# Fitting a nanobody to a PaaI family thioesterase

The target is a PaaI family thioesterase from Pseudomonadota. Its site combines a helical stretch near the N-terminus with residues from farther along the chain, including the C-terminal tail.

Target: MSLLSKDAQIFLATGFKSAPVAKTMGLILTYDDEGNAQIAWKREPGYDHGMGDTHGGIFCTMLDSAGWFTVAAQCKKMVVTSDLHVRMLQPAKQQDLVATARMVRSGGKLAVASMELHSADGQLVATGTASFAILGDLPI

Starting nanobody: QLQLVESGGGLVQAGGSMRLSCAASGSADLPWAGWHRQAPGKQRELVAAIWDDDTSYDDSVKGRFTISRDNTKNTVYLQMNSLKVEDTAVYYCARLRGMFSPEVYWGQGTQVTVSS

Predicted complex (target, then binder):
Amino acid sequence: MSLLSKDAQIFLATGFKSAPVAKTMGLILTYDDEGNAQIAWKREPGYDHGMGDTHGGIFCTMLDSAGWFTVAAQCKKMVVTSDLHVRMLQPAKQQDLVATARMVRSGGKLAVASMELHSADGQLVATGTASFAILGDLPI
Amino acid sequence: QLQLVESGGGLVQAGGSMRLSCAASGSADLPWAGWHRQAPGKQRELVAAIWDDDTSYDDSVKGRFTISRDNTKNTVYLQMNSLKVEDTAVYYCARLRGMFSPEVYWGQGTQVTVSS
Repeated sequence: MSLLSKDAQIFLATGFKSAPVAKTMGLILTYDDEGNAQIAWKREPGYDHGMGDTHGGIFCTMLDSAGWFTVAAQCKKMVVTSDLHVRMLQPAKQQDLVATARMVRSGGKLAVASMELHSADGQLVATGTASFAILGDLPI
Repeated sequence: QLQLVESGGGLVQAGGSMRLSCAASGSADLPWAGWHRQAPGKQRELVAAIWDDDTSYDDSVKGRFTISRDNTKNTVYLQMNSLKVEDTAVYYCARLRGMFSPEVYWGQGTQVTVSS
């Protein structure tokens, strides 16, 4: 059992399964033992930009999802992303990707997470930070 | 004001089946529902959840319990099969209303007692 509560995992897994963007892209949510979200993605060429590699918008989507699900799980709150800052460090090189996140700060109205995106060969492809407005309690 | 009315609980022998219902009175878009349970001396735990048509279950009930919904009746069900004595608990349904000002609504609880 991870340090993350079973109730939070059940609620958030159900929500992620229902998310249209997760279904469309084929995103897979898991949690590490510390309750940080991991978002995995199998490369699909249909998400390439015109130069034949994965579009930077995919990086942003994955980093936002990793941050969001980490904050929601650890705070047990419904949240919404208020800002997302991404640094794109190198191309994906047509590889599968994994985004991870860690909580930076959790307050009464605002939480902050940091995120990393790695390619299958272990290279750091992007980093991000995001702020999340805390909206209310979850049924957990 | 939204109210949840639970029904279907009672006494059942181990190995038996039971179906719980949770009807929401009032008009609202309630995409998420969950069934929680609380055994004597234990913390309440979420055992089954549904969001639209997607479901998730706690490992202790997977394969035995099924959550479902009927949107025409604004009702959520928990079908419990192969019941065990450890399933004995007060069962609560919960519904989530709103995303940007989330409100959680709880049913009154219904006792399920599984005898050996």

Every structure and change in binding here is computed, not measured. Numbering runs sequentially along each chain and follows no antibody scheme.

Initially, the binder's CDR2 lies along target I10, T14, K17 and S18, while binder W32, L46 and L96 gather around target F11. Each candidate edits the working design, the best nanobody so far.

## CDR3 and the edge of CDR2

In what direction, if any, would L96K+M99F+F100W move binding?

Result: Sharply upward, by prediction, so this becomes the working design. K96 keeps leucine's contact with target F11 and adds a hydrogen bond to the target backbone at P139. Position 99 leaves target M78 for F11 and G15. Where F100 had no steady partner, W100 lies against target W68, M78 and P139. Broad rings plausibly suit this nonpolar surface, though the edits share the credit.

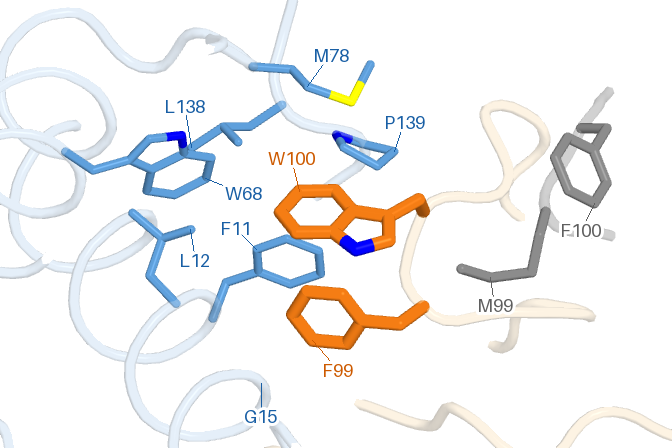
M99F+F100W near target F11, W68, M78 and P139, with old side chains overlaid in gray, new ones orange and target residues blue. The close-ups each come from a single predicted structure, whose polar contacts are dashed; some don't hold up in repeat predictions, and the text doesn't count them.

Suppose someone swapped in D54Y+K96Y. Would that be an upgrade?

Result: No, a large predicted downgrade. Position 54 gives up target K17 and its hydrogen bonds to S18 for contact with I10, and the binder shifts. Y96 still bonds to target P139 but leaves F11, so that bond alone appears insufficient.

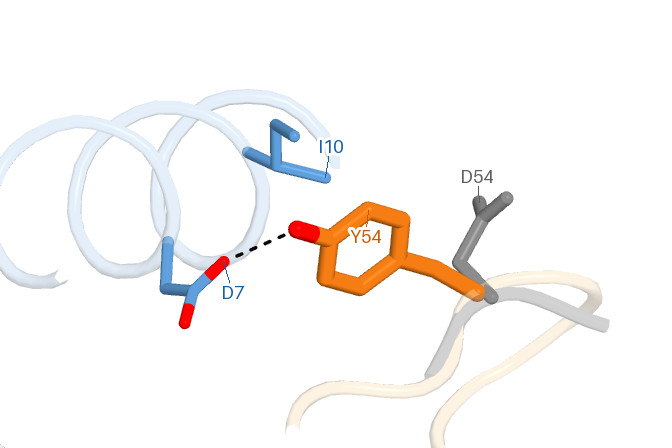
D54Y near target D7 and I10, with the old binder overlaid on the new pose.

How does F99V+V104Y change affinity?

Result: It is predicted to lower it greatly. No reliable arrangement of the complex emerges. Valine may be too short to replace the ring against target F11 and G15, but Y104 could also contribute.

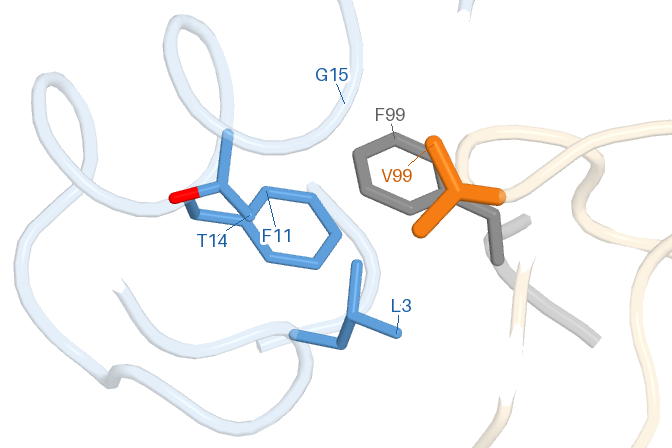
F99V near target F11, T14 and G15.

## CDR2 along the helix

Which way, if any, would D54I+S56E+S101T move binding?

Result: Neither way; predicted binding stays about level. I54 and E56 give up hydrogen bonds to target S18 and T14, respectively. New packing along the helix and a salt bridge from E56 to target K17 may compensate. Position 101 still only grazes target P139. The edits are not kept.

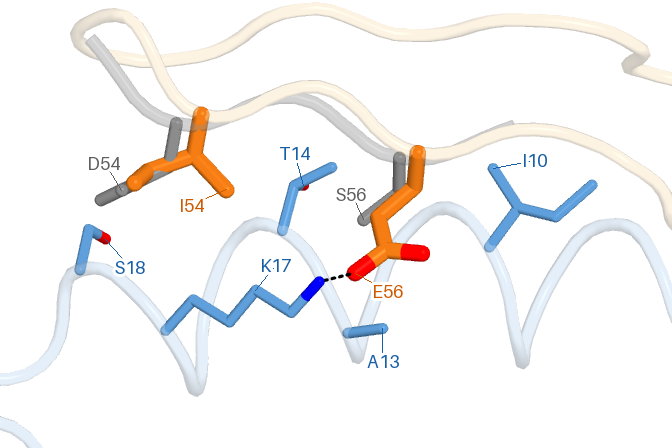
S56E+D54I near target A13, T14, K17 and S18.

Would swapping in A49R+I50M+D52P be an upgrade?

Result: No, a steep computed downgrade, with no dependable placement. The original residues only brush the target, so lost contacts explain little. Arginine may crowd the helix, or proline may distort CDR2.

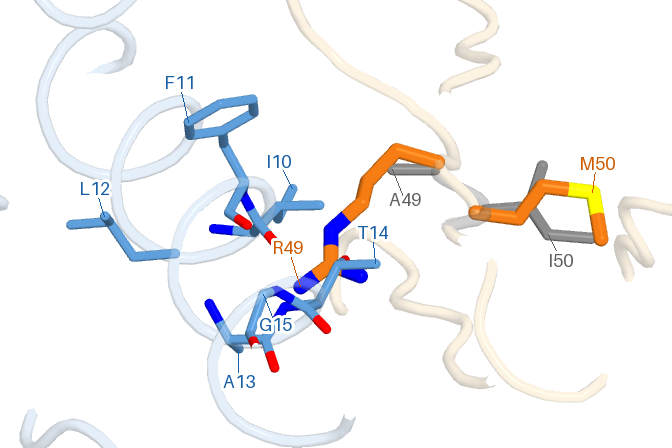
A49R+I50M overlaid on the earlier pose, near target I10 and T14.

What does W32I+T55Q+D58A do to affinity?

Result: The prediction is a large drop, and the binder's position becomes uncertain. The edits remove a ring from target F11 and an acid that paired with target K6. Either loss could matter, as could Q55.

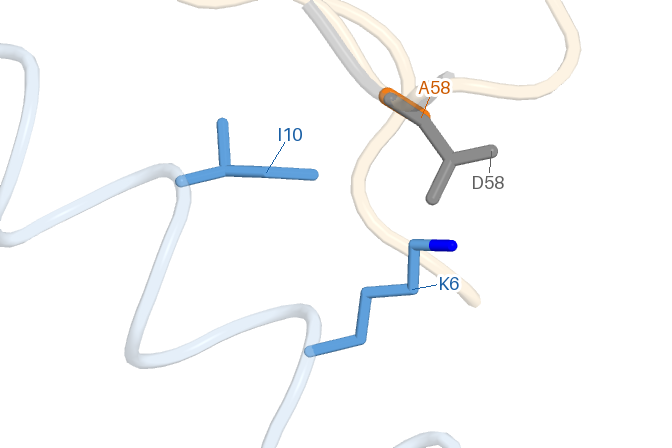
D58A overlaid on the earlier pose, near target K6 and I10.

In what direction, if any, would W51L+T55S move binding?

Result: Upward, as modelled, and both edits join the working design. W51 was only skimming the helix, whereas L51 rests on target S18 and hydrogen-bonds to it through its own backbone. S55 preserves a backbone bond to target K17. The smaller leucine may seat better, although binder D54 loses its bond to the backbone of target S18.

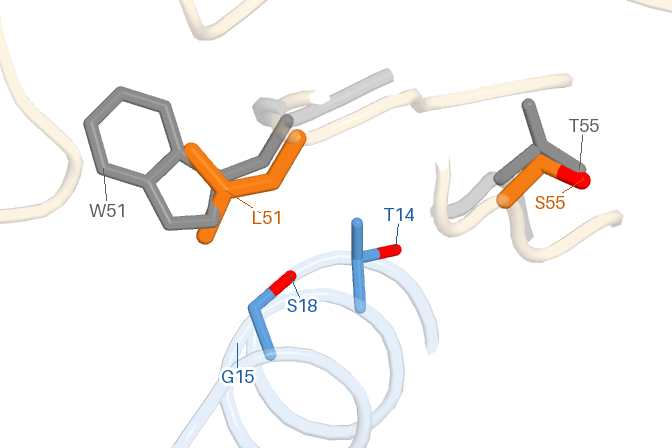
W51L+T55S near target T14, G15 and S18.

Suppose someone introduced I50P+S56T. Would binding benefit?

Result: No, it is expected to suffer badly, and no trustworthy complex appears. Binder S56 hydrogen-bonds to both the side chain and backbone of target T14. An added methyl might disturb that fit, or proline might strain the binder's backbone.

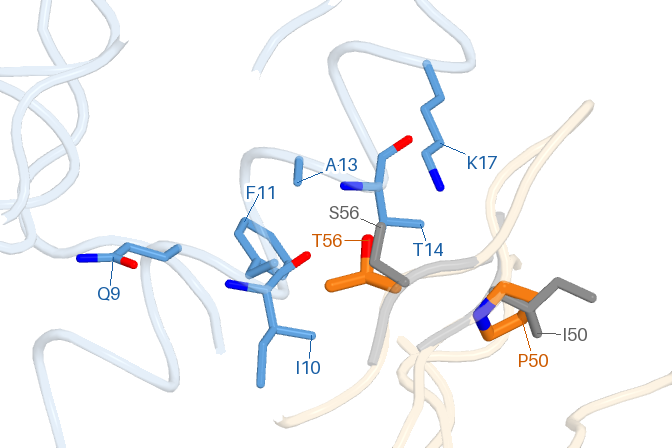
S56T+I50P overlaid on the earlier pose, near target I10, T14 and K17.

## CDR3 positions 99 and 100

How does A28I+S55T+W100L change affinity?

Result: It is predicted to lower it steeply, leaving the docking unresolved. A28 had no steady target contact, and position 55 has held threonine before. Suspicion therefore falls on leucine, which may cover too little of target W68, M78 and P139.

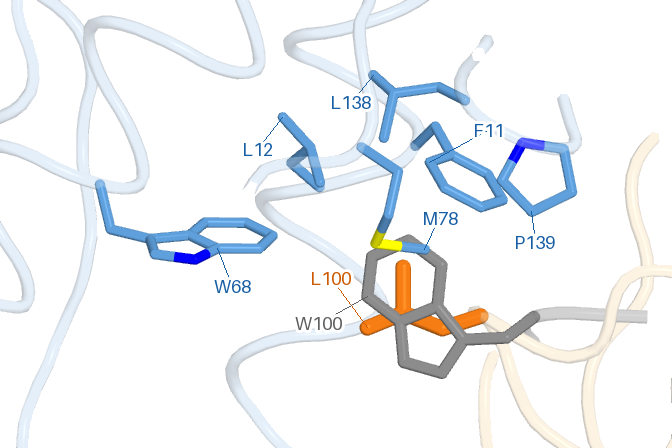
W100L near target W68, M78 and P139.

Where, if anywhere, would F99Y+V104W move binding?

Result: Nowhere much, by prediction. Y99 keeps the ring's contacts and adds a hydrogen bond to the backbone of target F11, while W104 settles against target P139 and I140. The extra contacts bring no clear gain, and the working design stands.

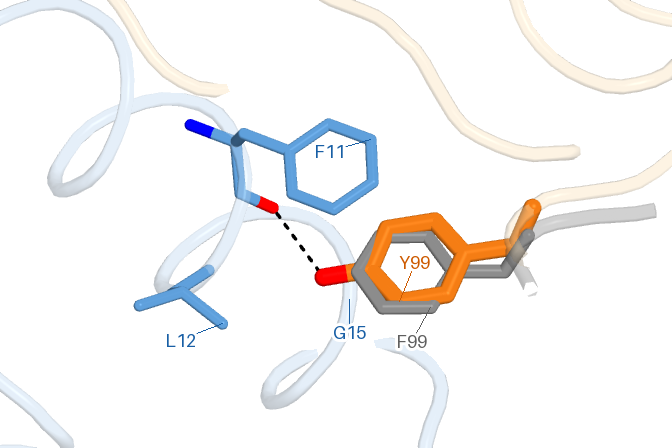
F99Y near target F11, L12 and G15.

Suppose someone swapped in I50P+F99W. Is that an upgrade?

Result: No, a large modelled downgrade. W99 gains contacts, but the binder shifts: its W32 leaves target F11, and its L46 leaves target D7. The larger ring may displace these supports, though proline at 50 is also suspect.

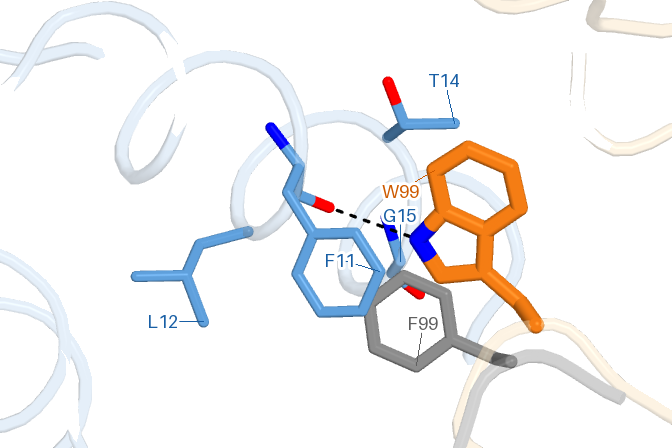
F99W near target F11, L12, T14 and G15.

How does S55T+W100F affect affinity?

Result: Predicted affinity is about unchanged, and neither edit is kept. T55 retains the backbone bond to target K17, while F100 holds target M78 but loses W68 and P139. Compared with the leucine candidate, this suggests that having a ring matters more than its full reach.

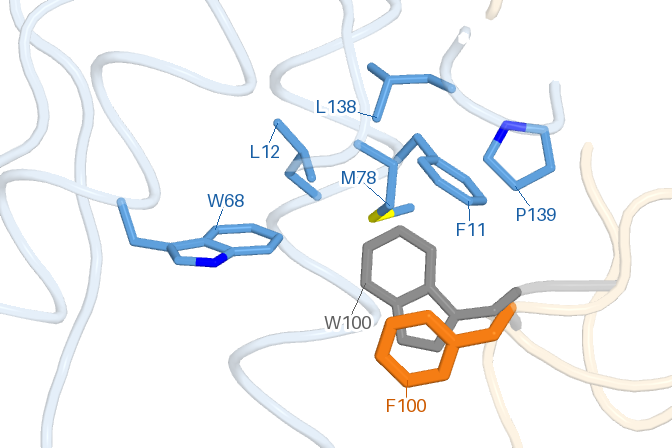
W100F near target W68, M78 and P139.

## Between the helix and the target's tail

In what direction, if any, would Y57V+K96M move binding?

Result: Far downward, by computation. M96 touches target F11 and P139 but cannot donate lysine's hydrogen bond. Position 57 loses its faint contact with target I10, and binder L51 and D54 lose bonds to target S18. Either region could be responsible.

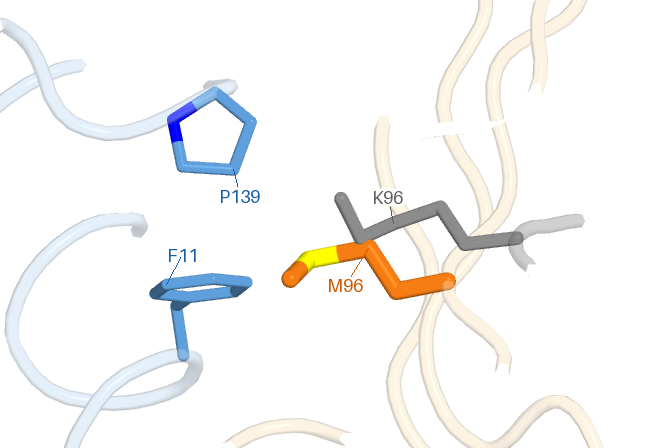
K96M near target F11 and P139.

Would I50N+D54L+S56Q be an upgrade?

Result: No, a predicted downgrade. Leucine cannot reproduce aspartate's salt bridge to target K23 or hydrogen bond to S18. Q56 touches the helix without serine's bonds to target T14. Unlike the candidate carrying D54I+S56E, this one gains no salt bridge, which may explain the difference, though N50 could contribute.

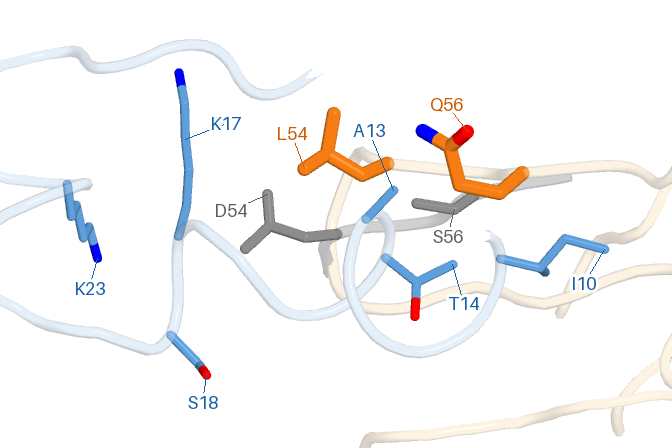
S56Q+D54L near target T14, K17, S18 and K23.

How does F99V+W100Y change affinity?

Result: It is expected to lower it greatly. V99 keeps target F11 but loses G15, and Y100 touches target F11 and M78 but loses W68 and P139. Since a smaller ring at 100 can be tolerated, valine is the likelier cause.

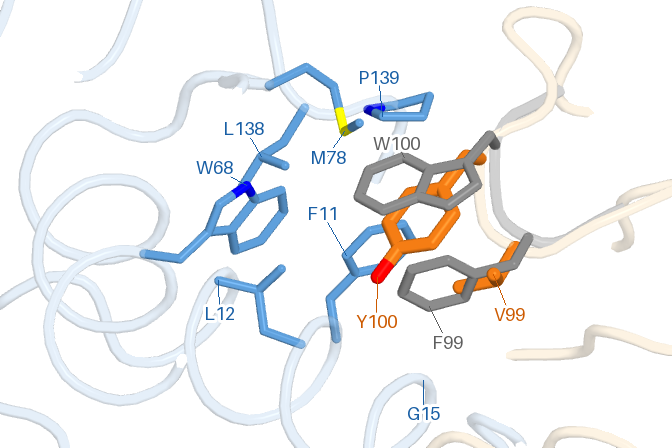
W100Y+F99V near target F11, G15, W68 and M78.

Which way, if any, would W32F+V104I move binding?

Result: Upward, by prediction, and both edits are carried forward. F32 holds target F11 with a smaller ring, and I104 rests against target I140, which valine only grazed. Binder K96 loses contact with target F11. A closer nonpolar fit is plausible, but neither edit is tested alone.

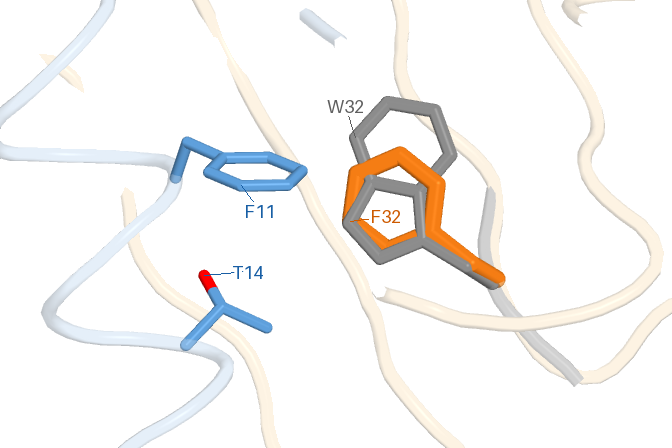
W32F near target F11 and T14.

Suppose someone swapped in K96L+P102E+I104V. Would that be an upgrade?

Result: No, a computed downgrade. L96 touches target F11 and P139 without the hydrogen bond, V104 trades target I140 for P139, and E102 finds no steady partner. A looser hold on the tail may be the cost.

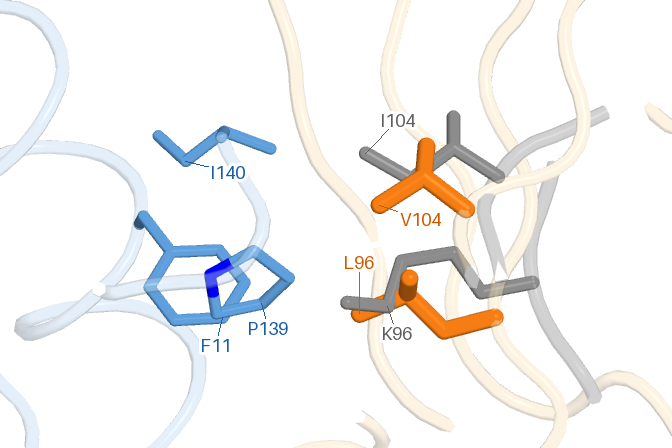
K96L+I104V near target F11, P139 and I140.

## The whole interface

The best design carries W32F+W51L+T55S+L96K+M99F+F100W+V104I. Its interface is confidently modelled, and its predicted binding is far better than that of the starting nanobody.

Final nanobody: QLQLVESGGGLVQAGGSMRLSCAASGSADLPFAGWHRQAPGKQRELVAAILDDDSSYDDSVKGRFTISRDNTKNTVYLQMNSLKVEDTAVYYCARKRGFWSPEIYWGQGTQVTVSS

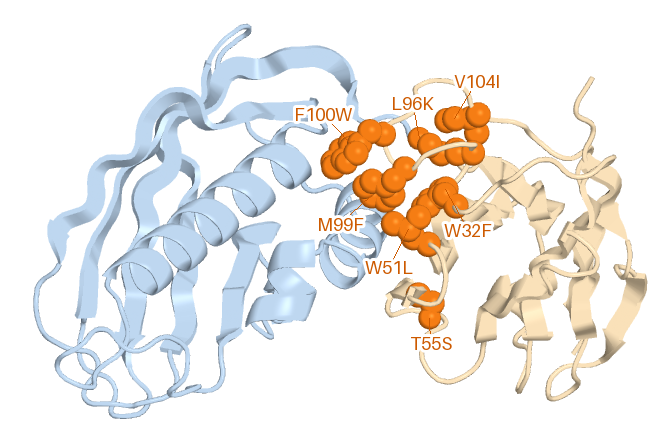
The final complex, with the target pale blue, the binder pale orange and changed side chains as orange spheres.

What does this target want? Because the edits come in groups, individual preferences remain inferences. The predictions favor nonpolar cover for target F11, supplied by binder F32, L46 and F99, and an aromatic residue at binder position 100 against target M78. At the tail, they favor binder K96 donating a hydrogen bond to target P139, with binder I104 against target I140.

Along the helix, they favor modest side chains on the binder: L51 against target S18, S55 bonding through its backbone to target K17, S56 bonding to target T14, and acidic D54 reaching target S18 and K23.

They disfavor combinations that put valine at binder position 99 or leucine at 100, replace K96, or introduce proline into CDR2. Added bulk also deserves caution, since more contact does not reliably improve predicted binding.